# Substitutions in a minibinder against a Streptomyces ACT domain-containing protein

The binder covers an exposed β-strand edge and a neighbouring helix on its target, an ACT domain-containing protein from an unclassified Streptomyces. The edge offers backbone hydrogen bonds, and beside it lies a hydrophobic patch.

Target sequence: MTLTRSDALPEVVTACHTLTVTVQDGGHALTRISATLNNLSVRALSYRASDGGGLAVCEIVVPVADSPRAQAKLLRCVDIVGLTARPARGLPVEPS

Starting binder, 85 residues: DRRYEIEVDVYRDKGDDRRVVFRVRITAELNDNNRIIEFRMRIIPIDDDDDDDDEAAIERLLRSVFGRTIPEALRQAARLDSLLR

The two are predicted to dock like this:
Amino acid sequence: MTLTRSDALPEVVTACHTLTVTVQDGGHALTRISATLNNLSVRALSYRASDGGGLAVCEIVVPVADSPRAQAKLLRCVDIVGLTARPARGLPVEPS
Amino acid sequence: DRRYEIEVDVYRDKGDDRRVVFRVRITAELNDNNRIIEFRMRIIPIDDDDDDDDEAAIERLLRSVFGRTIPEALRQAARLDSLLR
């Protein structure tokens, strides 16, 4: 019996959001983001920063059920310059 | 600078059997001042092919116990990696 797309493949059933966070203070931003997300189901995290500071980018994959809470917590962090959310197809460390 | 690649298995007891439920893969790069300039972490569920509450609860527990801060988690993962080798 053929299952429809709604229950067969992973991004619809166990779909996640990729949250892309841009932050001003790259030296301590990873620690702060990690602490902010401490009690959430983080599936993956990717962080890149410059040696001398400036902007850093963090990509975070959470289940859809956790995405609103994760976004709300992140928006309360100081030093966040931007936050976007989009559906994810699995691992957030895949090249974008 | 220094680069780490660490893989850790997380277990759960099921009766008289121990089963791996998650695999955590961490890569990190630190500069000469021990500041993290690149960090990646991925939690890979070992496939049970369901969205059971047990998997979500175990993942939350792992996060609560090991990953309070990324630097501390990296240090613990390095210790566990030496045990797995």
């Amino acid at each position: 019996m053929t299952l429809t797309r709604s229950d067969a493949l992973p991004e619809v059933v166990t779909a996640c959001h990729t949250l892309t966070v841009t932050v001003q203070d790259g030296g301590h931003a990873l620690t702060r983001i990690s602490a902010t997300l401490n009690n959430l189901s983080v599936r993956a995290l990717s962080y890149r920063a410059s040696d001398g500071g400036g902007l850093a980018v963090c990509e975070i994959v959470v289940p859809v059920a956790d995405s609103p809470r994760a976004q709300a917590k992140l928006l309360r962090c100081v030093d966040i310059v931007g936050l976007t959310a989009r559906p994810a197809r699995g691992l957030p460390v895949e090249p974008s | 600078d220094r680069r780490y690649e660490i893989e850790v298995d997380v277990y759960r007891d099921k009766g008289d059997d121990r089963r791996v439920v998650f695999r955590v893969r961490i890569t990190a790069e630190l500069n000469d001042n021990n500041r993290i300039i690149e960090f990646r972490m991925r939690i890979i569920p070992i496939d049970d092919d369901d969205d059971d509450d047990d998997e979500a609860a175990i993942e939350r527990l792992l996060r609560s116990v090991f990953g309070r801060t990324i630097p501390e988690a990296l240090r613990q993962a390095a210790r566990l990696d030496s045990l797995l080798r």

The binder's third strand pairs with the edge, its I37, F39, M41 and I43 bonding to target A49, Y47, L45 and R43, respectively. Below, residues belong to the binder unless labelled as the target's. All structures and binding effects here are inferred by computation rather than measured.

## D49P

The D49P substitution is predicted to enhance affinity over the starting design. Neither residue makes a lasting target contact from this loop, so direct contacts do not explain the gain, although the binder repositions. Proline may help by restricting the loop. This variant becomes the running best.

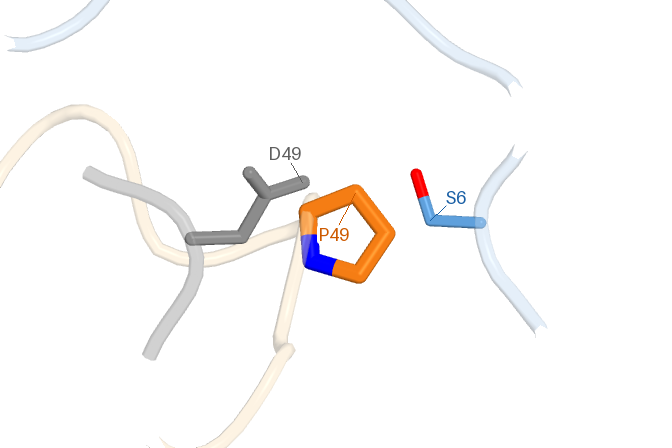
D49P near target S6, with the old side chain gray, the new one orange and target residues blue. Each close-up shows one of several predicted models, with close polar atoms joined by dashes; the text counts only contacts that most of the models share.

## I70M

One would expect the I70M variant to bind much more weakly than the running best. In the first helix, I70 grazes target S34 and L45, whereas methionine reaches only the serine. The binder shifts, separating L62 from target R43 and L74 from target L30. Branched isoleucine may seat the helix better, and it stays.

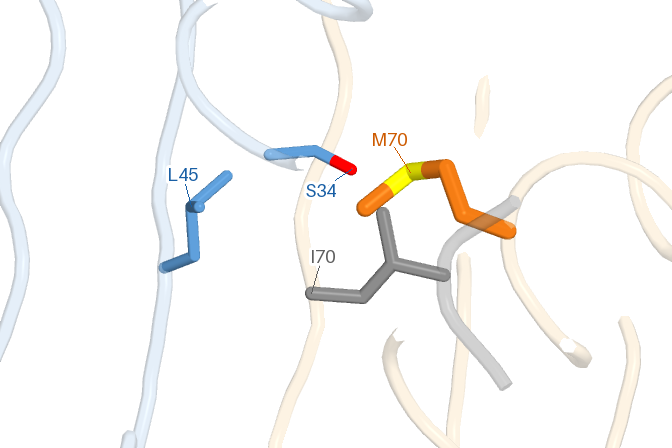
I70M beside target S34 and L45.

## R25N+P45Y

When R25N+P45Y is introduced, predicted binding is weakened. On the third strand, Y45 gains a backbone hydrogen bond to target V12 and rests against target R43. However, the second strand loses R25's faint contact with target E94, and L74 leaves target L30 as the binder moves. The pair is discarded.

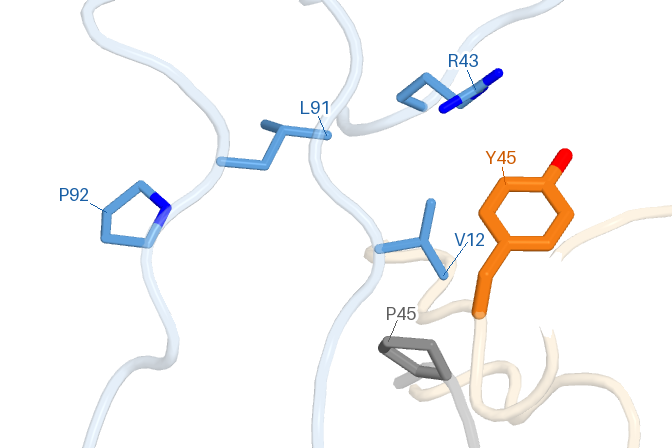
P45Y with target V12, R43, L91 and P92.

## E7M+E38K+F39I

The E7M+E38K+F39I substitutions greatly reduce predicted affinity, leaving no reliably modelled complex. E7 has no stable target contact and E38 only brushes target Y47 and R48, but F39 nestles against target L30, L45 and Y47. Losing that ring is a plausible cause, though it is not tested alone.

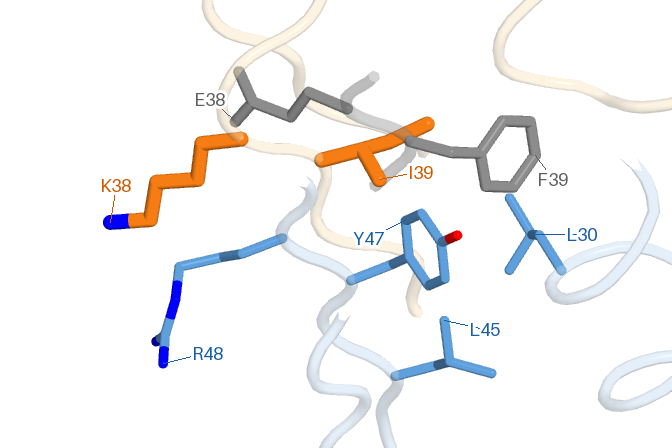
F39I and E38K with target L30, L45, Y47 and R48.

## R42L

One would expect the R42L variant to bind much more weakly. This third-strand position trades a salt bridge with target E94 for packing against target V93. The binder also resettles, losing the packing of I43 and L62 against target R43 and of L74 against target L30. These indirect losses may matter as much as the charge.

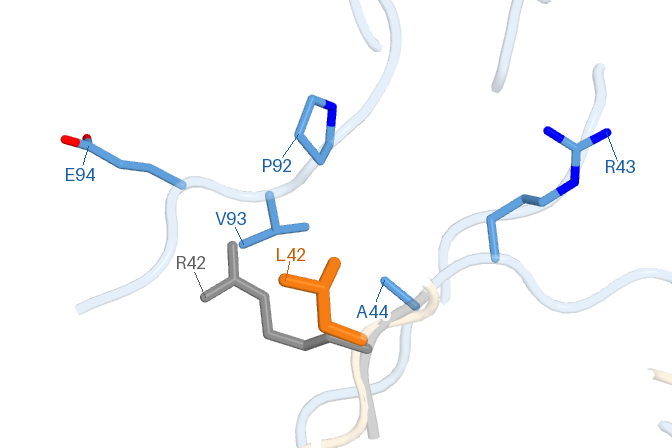
R42L among target R43, A44, P92, V93 and E94.

## E38K+M41E+L62R

When E38K+M41E+L62R is introduced, predicted binding is sharply weakened, and the binder's placement becomes uncertain. In the running best, E38 skims the target strand, M41 lies against target V42 and A44, and L62 meets target R43. Burying glutamate at methionine's nonpolar site is probably costly, but the three effects cannot be separated here.

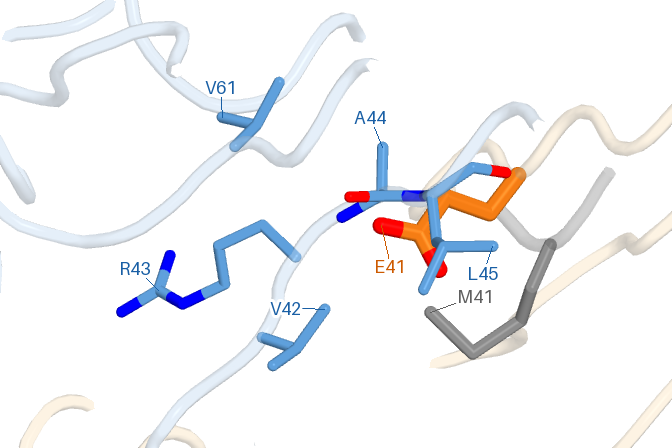
M41E, overlaid on the earlier design's pose, with target V42, R43, A44, L45 and V61.

## M41I+D47H+E59A

The M41I+D47H+E59A substitutions strongly reduce computed affinity, and no dependable bound arrangement emerges. They reshape the side chain facing target V42 and A44 and remove two salt bridges, from loop residue D47 to target R5 and from helix residue E59 to target R43. Any of these could contribute.

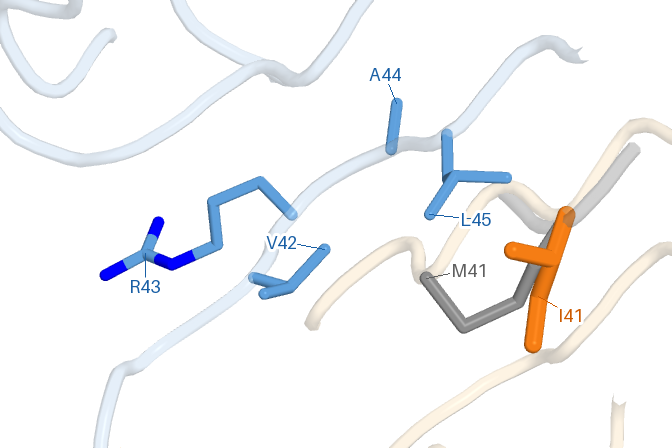
M41I facing target V42, R43, A44 and L45.

## E38V+M41L

One would expect the E38V+M41L variant to bind more weakly. V38 keeps glutamate's light contacts. L41 preserves the backbone bond to target L45 but loses methionine's packing against target V42 and A44, while L62 and L74 disengage as the binder shifts. Methionine's longer, unbranched shape may fit better.

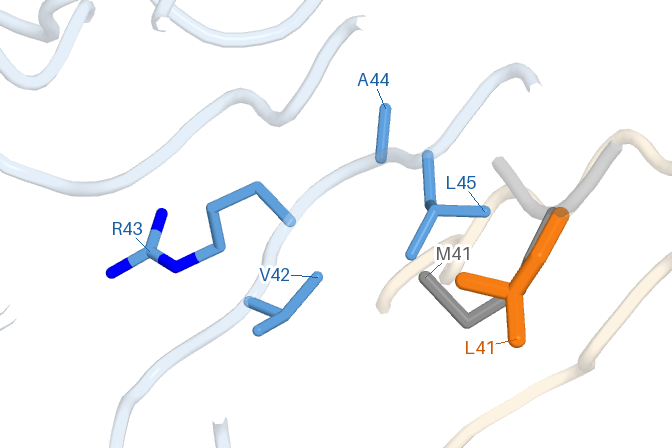
M41L beside target V42, R43, A44 and L45.

## I44V+E59L

When I44V+E59L is introduced, modelled binding is weakened. Strand position 44 merely swaps a glancing contact with target E94 for one with target V93. Leucine cannot replace E59's hydrogen bond to target S41 or salt bridge to target R43, which seems the likelier cost. L74 also leaves target L30.

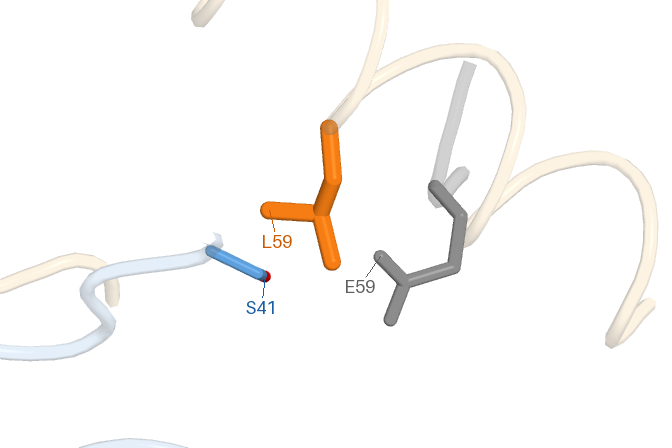
E59L near target S41, with the old binder overlaid on the new pose.

## L74A

The L74A substitution greatly reduces predicted affinity. Alanine cannot reach target L30 from the first helix. The binder moves, bringing P71 against target S34 while I43 and L62 lose their packing against target R43. The damage may therefore arise from a wider change in how the helix sits.

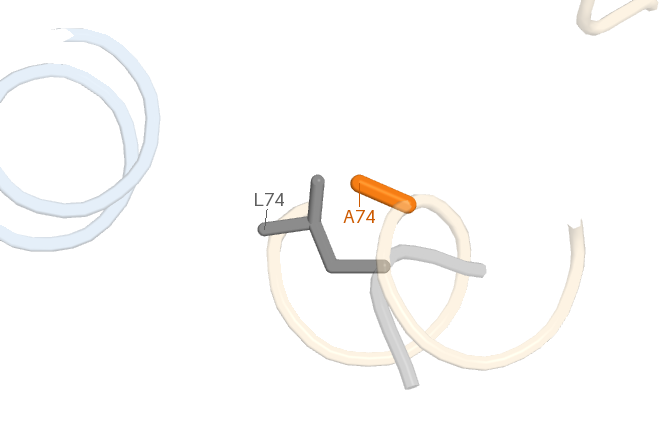
L74A, with the old binder overlaid on the new pose and no target residue close enough to draw.

## I36L+R42I

One would expect the I36L+R42I variant to bind more weakly. In the loop before the third strand, L36 presses more closely against target L30 and Y47. However, I42 forfeits the salt bridge to target E94, and L62 and L74 lose their target packing, apparently outweighing the closer loop contact.

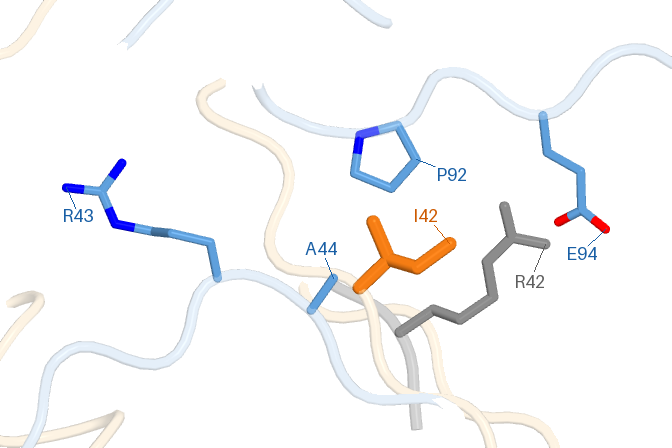
R42I with target R43, A44, P92 and E94.

## I37D+R63K

When I37D+R63K is introduced, predicted binding is greatly weakened. D37 keeps the backbone bond to target A49 but places negative charge near target D51, which loses its hydrogen bond from binder N31. In the first helix, K63 retains contact with target S41 but lacks arginine's packing against target N39 and salt bridge to target D66. Both changes plausibly hurt.

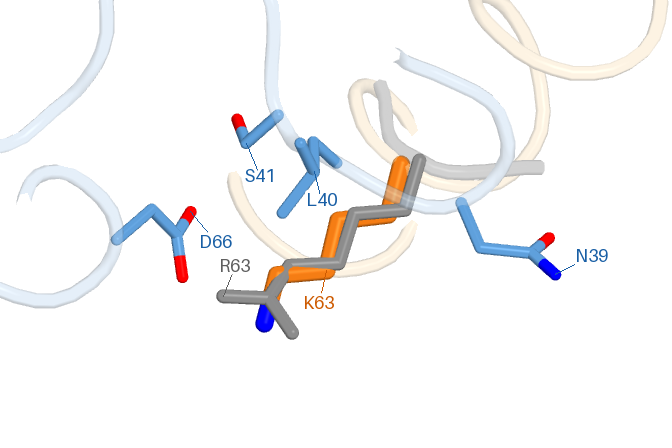
R63K with target N39, L40, S41 and D66.

## D47R+L62R

The D47R+L62R substitutions greatly enhance predicted affinity. Position 47 exchanges its salt bridge to target R5 for a faint contact with target E94, and R62 lies against target R43 despite their like charges. Neither change readily explains the gain, and L74 loses target L30. The benefit may come from repositioning, which gives R63 a backbone bond to target N39 and packing against target L40. Both substitutions join D49P in the running best.

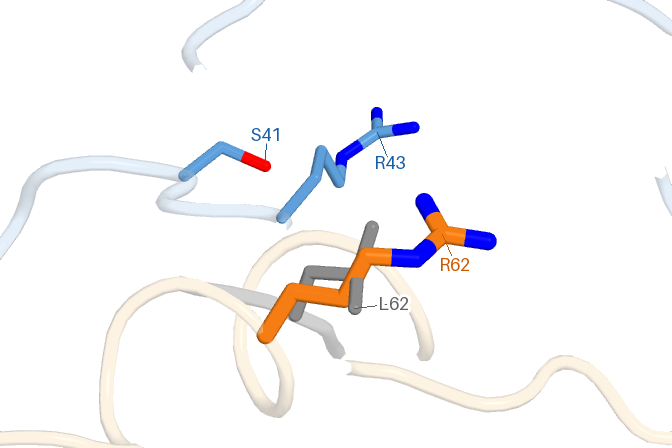
L62R beside target S41 and R43.

## F39N+R40H

One would expect the F39N+R40H variant to bind much more weakly, and it yields no trustworthy complex. Histidine replaces an arginine resting on target S46, while small, polar asparagine replaces the ring covering target L30, L45 and Y47. Losing that hydrophobic cover is the likelier explanation.

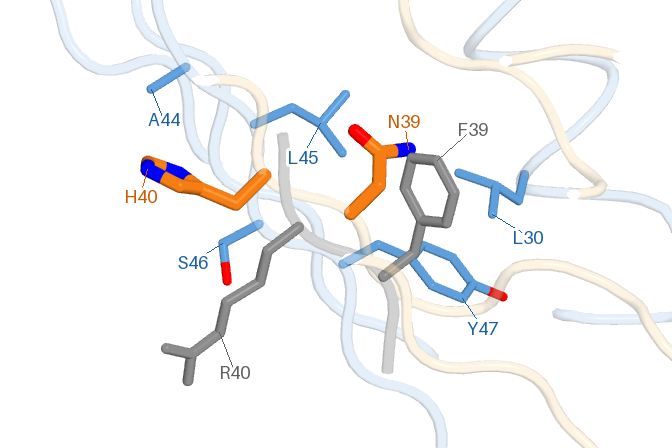
F39N and R40H, overlaid on the earlier design's pose, with target L30, A44, L45, S46 and Y47.

## I36V+R40K+R42E

When I36V+R40K+R42E is introduced, predicted binding is improved. V36 still meets target L30 and Y47, and K40 still meets target S46. In this running best R42 already lacks its salt bridge, and glutamate grazes target R43 and A44 just as arginine does. These unchanged contacts leave the gain unexplained. All three substitutions are carried forward.

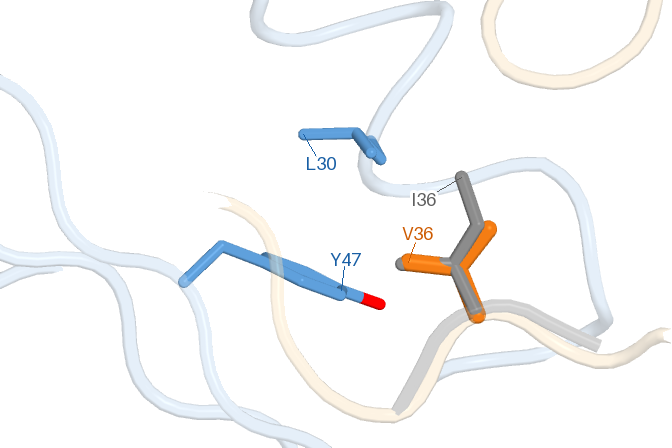
I36V beside target L30 and Y47.

## I37Q+F39Y+L84H

The I37Q+F39Y+L84H substitutions sharply reduce predicted affinity. Q37 adds a hydrogen bond to the backbone of target A49, but Y39 loses packing against target Y47, and second-helix position 84 loses light contacts with target T31 and S34. The binder shifts, also costing contacts at N31, M41 and I43. Tyrosine's hydroxyl may suit the patch poorly, although its effect is not isolated.

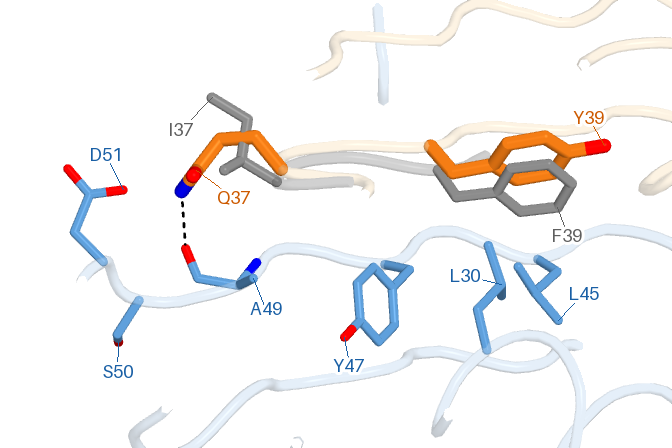
F39Y and I37Q with target L30, L45, Y47, A49, S50 and D51.

## What the target wants from a binder

The best design overall is I36V+R40K+R42E+D47R+D49P+L62R, predicted to bind much more tightly than the start, with a confidently modelled interface.

Final sequence: DRRYEIEVDVYRDKGDDRRVVFRVRITAELNDNNRVIEFKMEIIPIRDPDDDDDEAAIERLRRSVFGRTIPEALRQAARLDSLLR

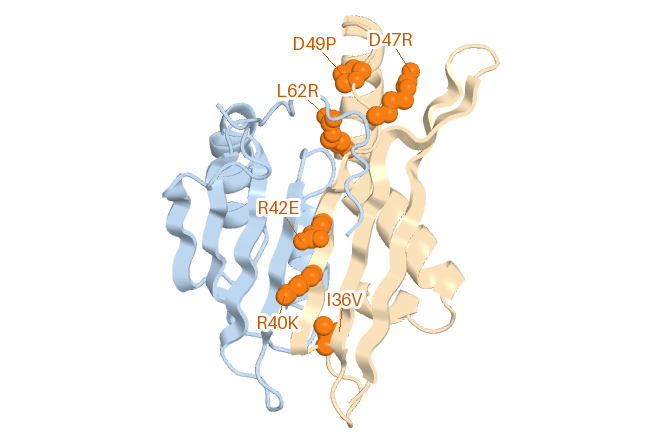
The final complex, with the target pale blue, the binder pale orange and side chains changed from the start as orange spheres.

The predictions favor a strand paired to the target's edge through binder positions 37, 39, 41 and 43. They favor phenylalanine at 39 over target L30, L45 and Y47, flexible methionine at 41 against target V42 and A44, and an aliphatic neighbour at 36. Most of this evidence comes from combined substitutions.

In the first helix, the favored design keeps hydrophobic I70 and L74, along with F66, which covers target S34, L37, V42 and L45 but is never varied. Around target N39 to R43, the predictions favor glutamate at 59 and arginines at 62 and 63, accompanied by R47 and P49 in the preceding loop.

They disfavor aliphatic replacements at 42 where these displace a salt bridge, and combinations that put acid near target D51, remove E59's charge, or alter the nonpolar shapes of F39 and M41.